The starting design is a 65-residue helical minibinder that rests mainly its first and third helices against a largely helical surface of a TetR family transcriptional regulator from Actinomycetes.

Target: MTRDAIVDAAAELMYVHGVAGTSVDKVLAASGAGKSQMYHYFKNKDQLVEAVITRFLENILGNQPTIFELHDWADFDQWAREILAIQTTPKGPIACPLGNLTGELGDDPKMAPLLDKAYREWESHLQRGLESLREQGKLVEGADPARLAQAALTCVQGGLLMAHLRHDVTPIADALKIALDHLRSHARP

Starting binder: MSSRYAGFTEADLRLWEAAERDLPDADPEDAKEFLALYRYFVSEEGMSMRDAFLEAKRIMREARQ

Computed backbone of the complex, before any changes:
């Protein structure tokens, strides 16, 4: 409970202000935790940032849970609708929290590998769905599920970036269509 | 906007709703237990989030038999 309160406060602050703009003291004030409670769970700010990256991915995947159960082509359509639904809330298109951190920390030799690990886990869920389609005989023989999953998520990241920047869902809607069309171009009749 | 279920985010609720489809007659207390199992498997067991989701769902389903 106290650990979750610290991580959730840090995630909110780091989403808004970045890691550099978020001090441990501000996290403690926002969470109601003390320094001894913080250092019981996290030896330093880097460990807290690692927990925040995990929490960001948990929130992202929780908003697109069909990604955990991709059994047929219709499930990939549902996955895309889940992403688009998040972007059509009254608050408008939201920036990807992992995308934001990658922009801030992509050159940081300690943090970049943690961000890469989070993206690889996200990709792995799409890849597993595509491997399931291949096992069912629904992909062409030369299809590469790992490369296809990476390409799909790359499209999604670009769409999220531009949708947020422009306050317009069209870029993410178009990116999702491009990603799904590309995946289906490898479908076996 | 804060969760209506003891600190649940919107992502938590959507994840629970996906699991609930396979858990007939589930109630809001089941959501708390499911999410606790899920977070435990991710943070303490180091499971992938998919495996944690499926394992938490399996445990909840078995407990109802």
């Amino acid at each position: 409970m106290t650990r979750d309160a610290i991580v959730d406060a840090a995630a909110e602050l780091m989403y808004v202000h970045g890691v550099a703009g978020t001090s441990v003291d501000k996290v403690l004030a926002a969470s109601g935790a003390g320094k001894s409670q913080m250092y019981h769970y996290f030896k330093n700010k880097d460990q807290l940032v690692e927990a925040v990256i995990t929490r960001f991915l948990e929130n992202i995947l929780g908003n697109q849970p069909t990604i955990f159960e991709l059994h047929d082509w219709a499930d990939f359509d549902q996955w895309a609708r889940e992403i688009l639904a998040i972007q059509t809330t009254p608050k408008g298109p939201i920036a990807c929290p992992l995308g934001n951190l990658t922009g801030e920390l992509g050159d940081d030799p300690k943090m970049a590998p943690l961000l890469d690990k989070a993206y690889r886990e996200w990709e792995s869920h799409l890849q597993r769905g595509l491997e399931s389609l291949r096992e069912q005989g629904k992909l062409v023989e030369g299809a590469d599920p790992a490369r296809l999953a990476q390409a799909a998520l790359t499209c999604v990241q670009g769409g999220l970036l531009m949708a947020h920047l422009r306050h317009d869902v069209t870029p993410i809607a178009d990116a999702l269509k491009i990603a799904l069309d590309h995946l289906r171009s490898h479908a076996r009749p | 906007m804060s969760s209506r279920y003891a600190g649940f985010t919107e992502a938590d609720l959507r994840l629970w709703e996906a699991a609930e489809r396979d858990l007939p007659d589930a109630d809001p207390e089941d959501a708390k237990e499911f999410l606790a199992l899920y977070r435990y498997f991710v943070s303490e067991e180091g499971m992938s989030m998919r495996d944690a989701f499926l394992e938490a769902k399996r445990i909840m389903r078995e407990a109802r038999q």

On binder helix 1, A11, R14, L15 and A18 cover target N59, G62, N63, P65, F68 and I86. On helix 3, M49, R50, F53, L54 and K57 gather around target F68 and E69. All structures and effects here are computed predictions, not measurements.

R14→L + R50→M ranks lower than the start. Binder R14 hydrogen-bonds to target N63, and R50 to the backbone of target F68. Neither hydrophobic replacement can supply those bonds, which may be why the variant has no reliable pose.

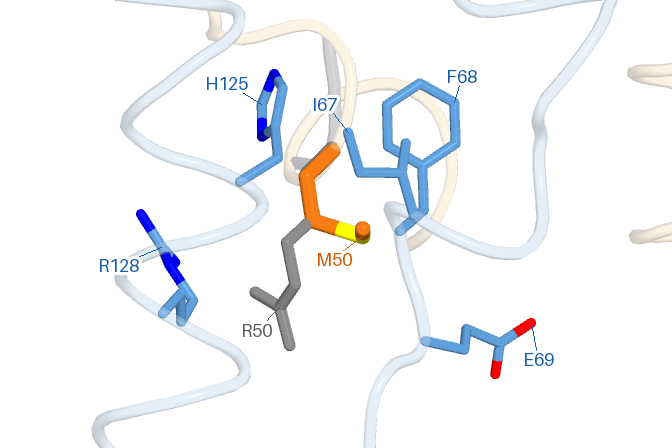
R50→M overlaid on the earlier pose near target F68 and R128, with the old side chain gray, the new one orange and target residues blue. Only one of the repeated predictions is pictured each time, with dashes for its possible hydrogen bonds; the description keeps to bonds found in a majority of the models.

With T9→S + K32→L, predicted binding is reduced. Neither original residue has a steady target contact, so the contacts don't explain why the binder's placement becomes uncertain.

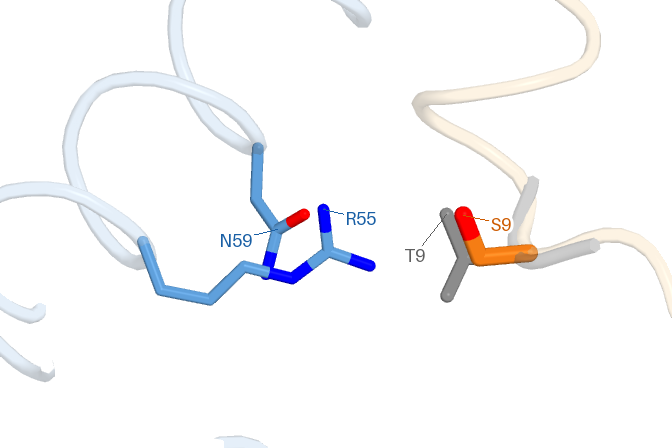
T9→S overlaid on the earlier pose, with target R55 and N59.

R14→L + A18→G is predicted to bind worse, with no dependable pose. Leucine cannot keep the bond to target N63, while glycine removes the methyl resting on target P65 and may loosen helix 1. Either could be responsible.

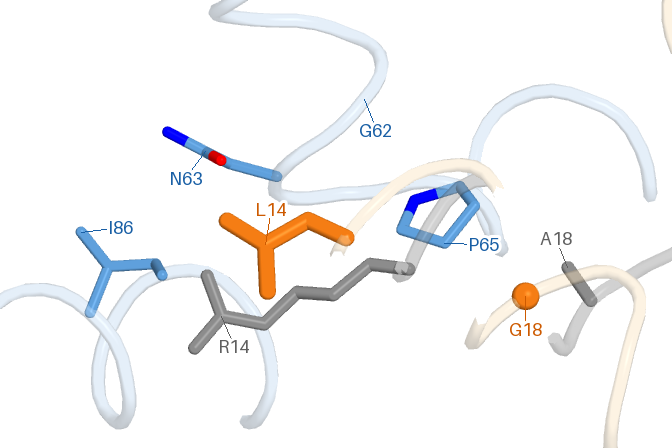
R14→L and A18→G with target G62, N63, P65 and I86.

R39→G has a negative predicted effect. It removes a positive charge near target R55, which looks helpful, yet the binder no longer docks convincingly. Glycine's cost to helix 2 may outweigh any relief from repulsion.

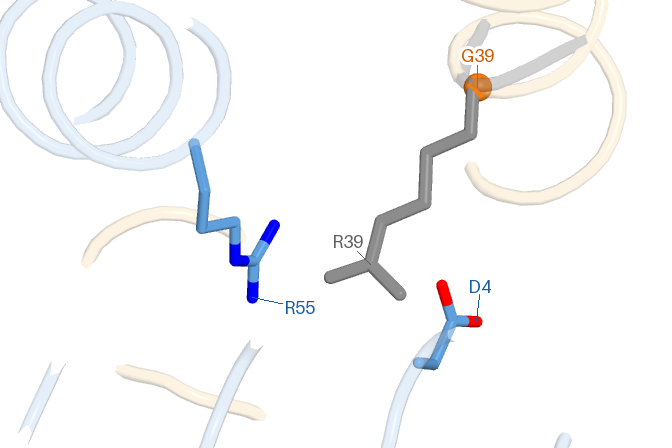
R39→G overlaid on the earlier pose, with target D4 and R55.

S48→D + L54→H ranks higher and becomes the best design so far. In a binder loop, S48 only grazes target E121 and H125. Aspartate packs against both and forms a salt bridge with target R128, despite the nearby glutamate. H54 keeps leucine's contact with target E69 and adds a hydrogen bond to the backbone of target F68. Both new polar interactions plausibly help.

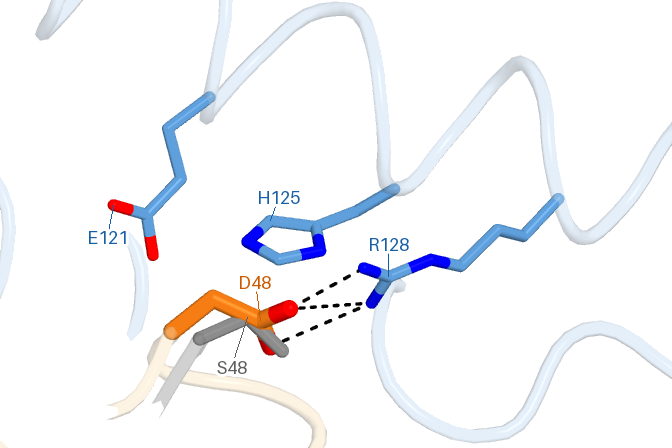
S48→D with target E121, H125 and R128.

R4→E + T9→S improves predicted binding, and both changes are carried forward. Neither loop position touches the target steadily before or after, and binder M49 loses a contact with target T54, so the interface offers no clear explanation.

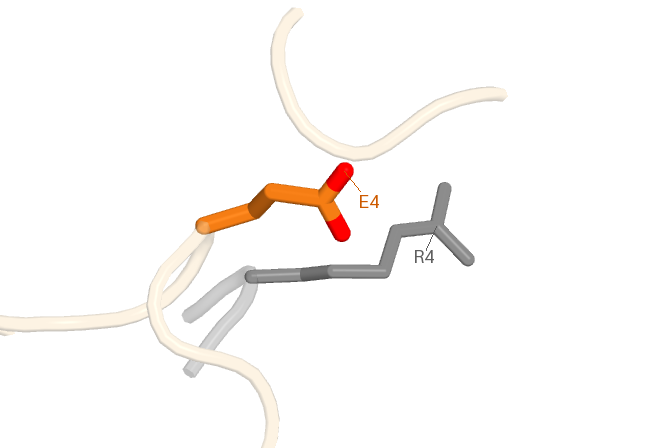
R4→E, with no target residue close enough to draw.

Predicted affinity is much lower for L15→V + V42→R. Binder L15 spans target G62 and F68, whereas the shorter valine reaches only the glycine. R42 turns packing on target E58 into salt bridges with target E58 and E121, but binder R39 loses the bridges it has by now to target D4 and D8. The new charge pairs apparently cannot cover the losses.

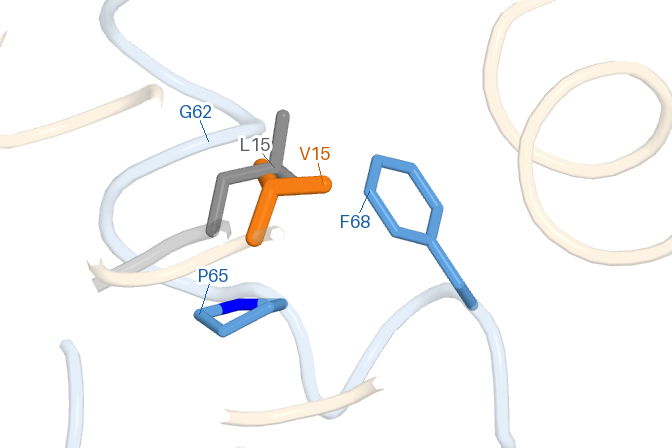
L15→V with target G62, P65 and F68.

A11→E + R50→Q ranks lower. Q50 keeps arginine's packing, avoids the like charge of target R128 and hydrogen-bonds to target H125. On helix 1, however, position 11 loses its backbone hydrogen bond to target N63, and binder R14 stops packing on that residue. Glutamate may be too large here, though it isn't tested alone.

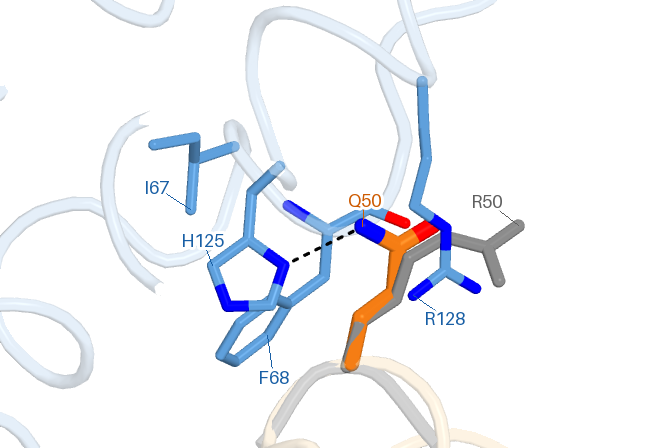
R50→Q with target F68, H125 and R128.

D48→N + F53→Y is predicted to bind better, making it the best design so far. N48 gives up the salt bridge to target R128 but keeps its packing and no longer puts a negative charge beside target E121. Y53 preserves the ring contacts with target F68 and E69, and its hydroxyl adds a hydrogen bond to that glutamate. Either change could account for the gain, which comes even though binder A11 loses its backbone bond.

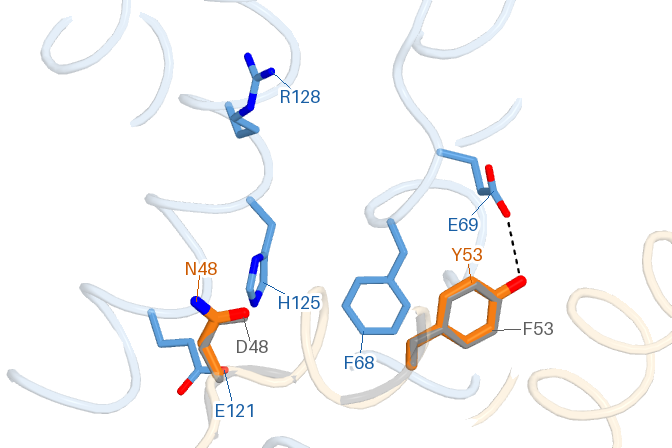
D48→N and F53→Y with target F68, E69, E121, H125 and R128.

For E20→Y + H54→L, the predicted effect is strongly negative. Position 20 has no steady contact either way. Restoring leucine at 54 removes the hydrogen bond to the backbone of target F68, a likely contributor. Contacts also shift elsewhere: binder F8 and Y38 gain packing, while R39 loses target D4 and N48 loses target H125.

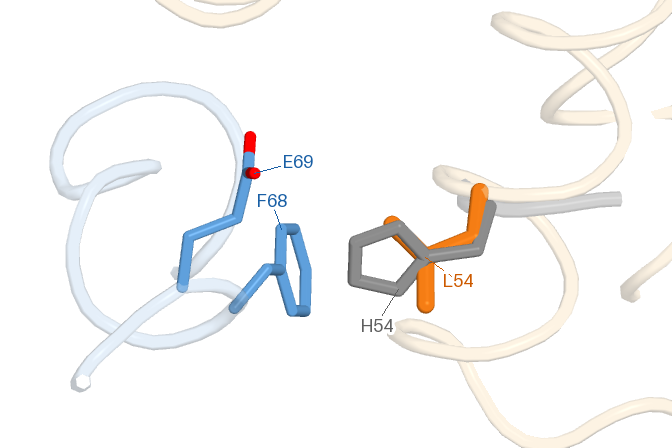
H54→L with target F68 and E69.

A11→F + S43→T ranks far lower and cannot be placed with confidence. Binder A11 fits against target N59 and G62, where a phenyl ring probably has no room. S43 only brushes target R3, but a β-branched threonine could also strain helix 2.

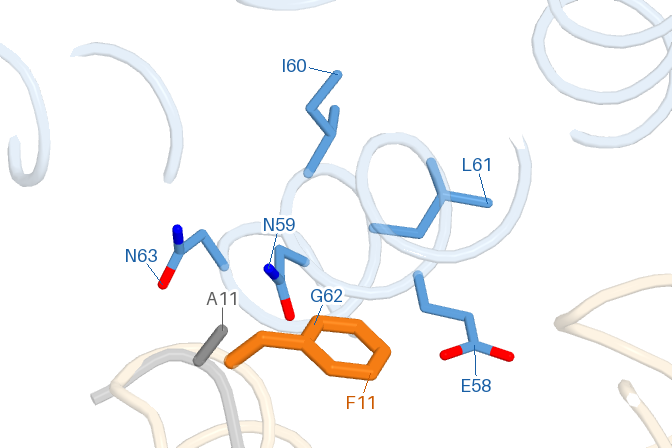
A11→F overlaid on the earlier pose, with target N59, G62 and N63.

D12→Q raises predicted affinity and is kept. Neither side chain contacts the target steadily, but binder A11 regains its backbone bond to target N63, and R39 gains a salt bridge to target E58. The effect seems indirect, perhaps because glutamine suits a helix better than aspartate does.

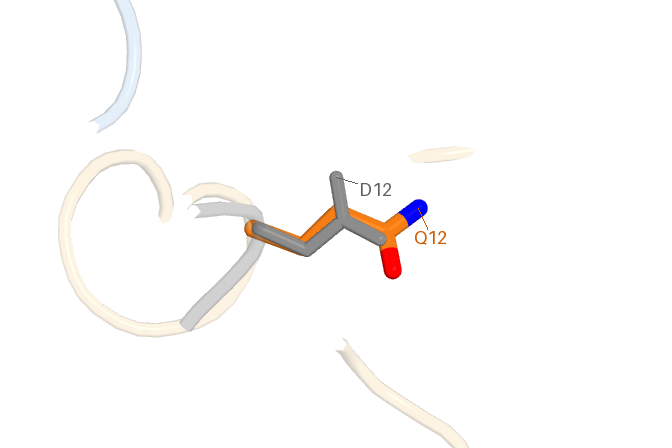
D12→Q, with no target residue close enough to draw.

Predicted binding is greatly reduced with Y38→F + S43→T, and no trustworthy pose emerges. Binder Y38 only skims target F68, as S43 does target R3, R55 and E58. Such light contacts don't explain so large a drop.

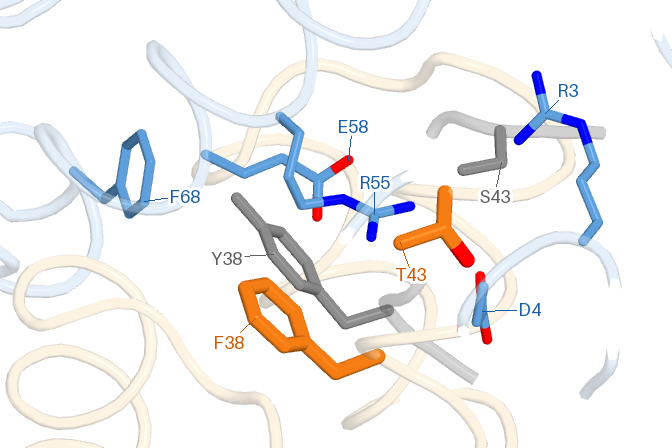
Y38→F and S43→T overlaid on the earlier pose, with target R3, R55, E58 and F68.

K32→R + Y38→F leaves predicted binding essentially unchanged and is not carried forward. Position 32 still has no steady contact, while F38 packs against target E58. Since phenylalanine is tolerated here, S43→T becomes the likelier cause of the previous drop.

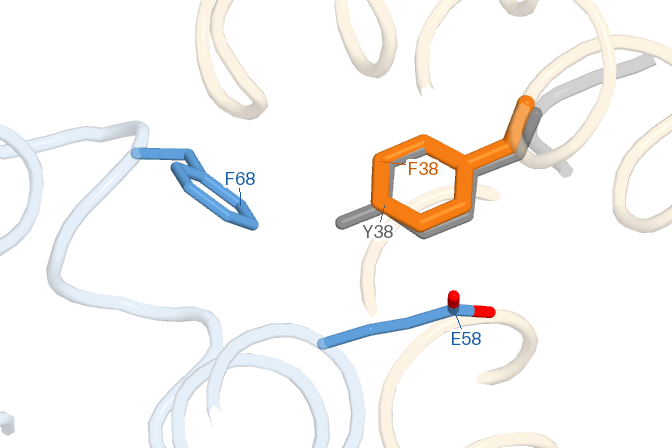
Y38→F with target E58 and F68.

Y53→N is predicted to bind far worse, leaving the docking uncertain. Asparagine can hydrogen-bond, but it lacks tyrosine's reach and the broad ring that lies against target F68 and E69. Polarity alone appears insufficient.

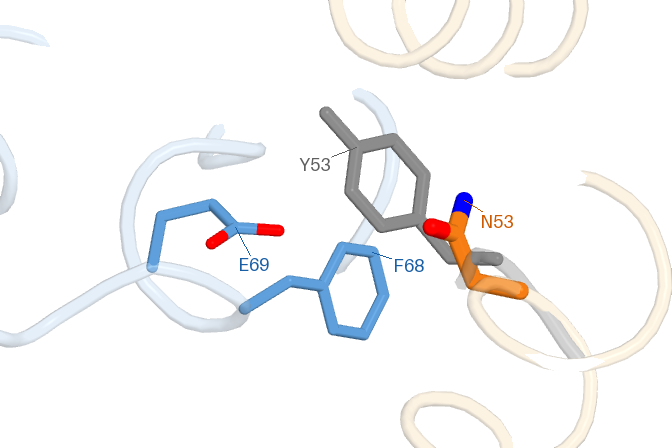
Y53→N with target F68 and E69.

R14→L + D22→R ranks far lower. Reversing the charge near target E69 looks reasonable, but leucine again cannot bond to target N63, and there is no reliable pose. Every variant containing R14→L loses ground, which suggests the arginine matters, although it is never changed alone.

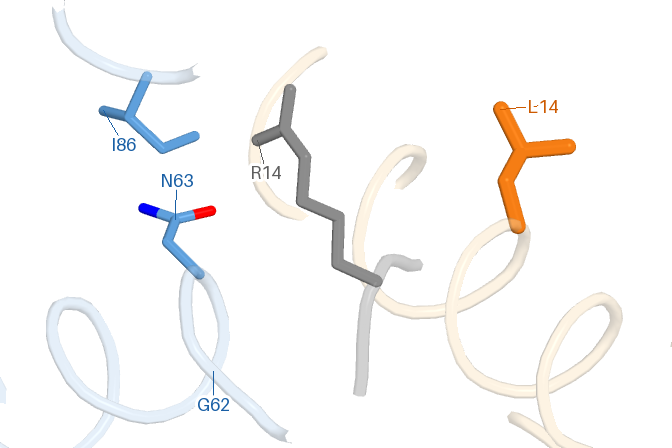
R14→L overlaid on the earlier pose, with target G62, N63 and I86.

With R39→I + Y53→W, predicted affinity is much lower and the placement is unresolved. Isoleucine cannot replace the salt bridges to target D4 and E58. Tryptophan is aromatic, but it is bulkier and lacks the hydroxyl that bonds to target E69. The two costs can't be separated.

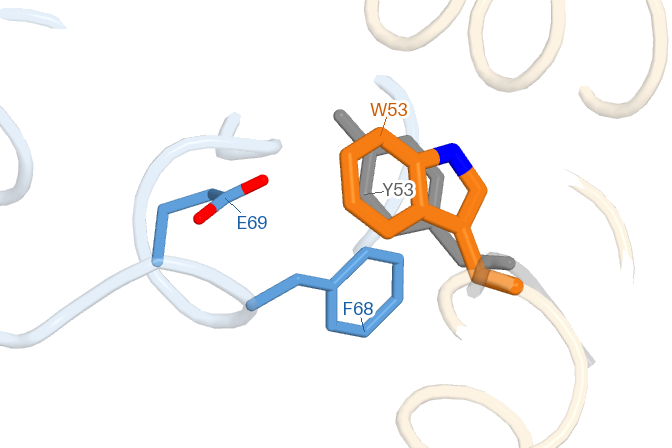
Y53→W with target F68 and E69.

E10→N + Y53→K has a strongly negative predicted effect. Lysine might be expected to pair with target E69, but the binder adopts a different pose in which K53 has no steady partner. Position 10 merely trades a glancing contact with target N63 for one with target E58, so losing the ring is the likelier cause.

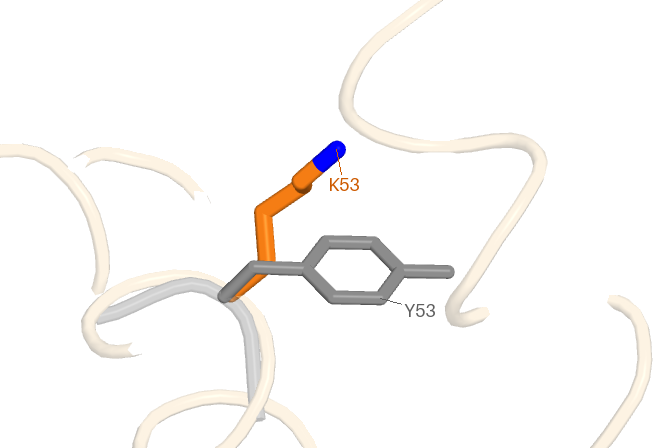
Y53→K with the old binder overlaid on the new pose and no target residue close enough to draw.

The best design overall carries R4→E + T9→S + D12→Q + S48→N + F53→Y + L54→H. It ranks far higher than the start and has a confidently predicted interface.

Final binder: MSSEYAGFSEAQLRLWEAAERDLPDADPEDAKEFLALYRYFVSEEGMNMRDAYHEAKRIMREARQ

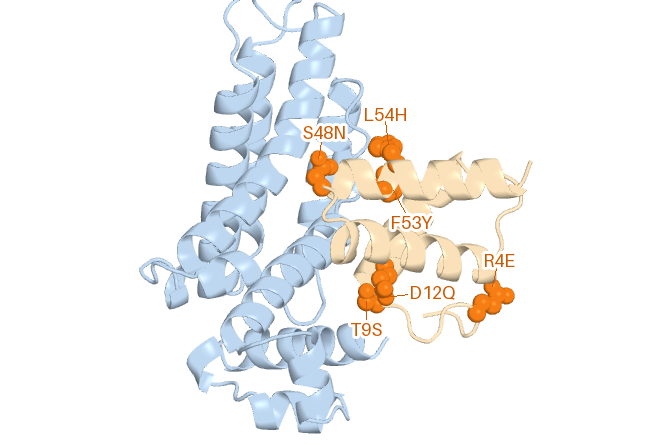
The final complex, with the target pale blue, the binder pale orange and side chains that differ from the start as orange spheres.

The predictions favor a binder that surrounds target F68 with packing and adds polar bonds at the edges. Binder L15, M49, R50 and Y53 all touch that residue, and hydrophobic M49 also lies against target T54, L57, E58 and L61. Tyrosine does best at 53, combining a ring with a hydrogen bond to target E69, which also pairs with binder K57. Histidine at 54 reaches the target backbone, and a neutral polar side chain serves at 48.

Elsewhere, the favored pattern is a small residue at 11, arginine at 14 for target N63, leucine at 15, and arginine at 39 for target D4 and E58. Glutamine is preferred to aspartate at 12, even without a direct contact. The predictions argue most directly against losing the ring at 53 or putting glycine at 39. Paired changes also caution against bulk at 11, leucine at 14 or 54, a shorter side chain at 15 and threonine at 43.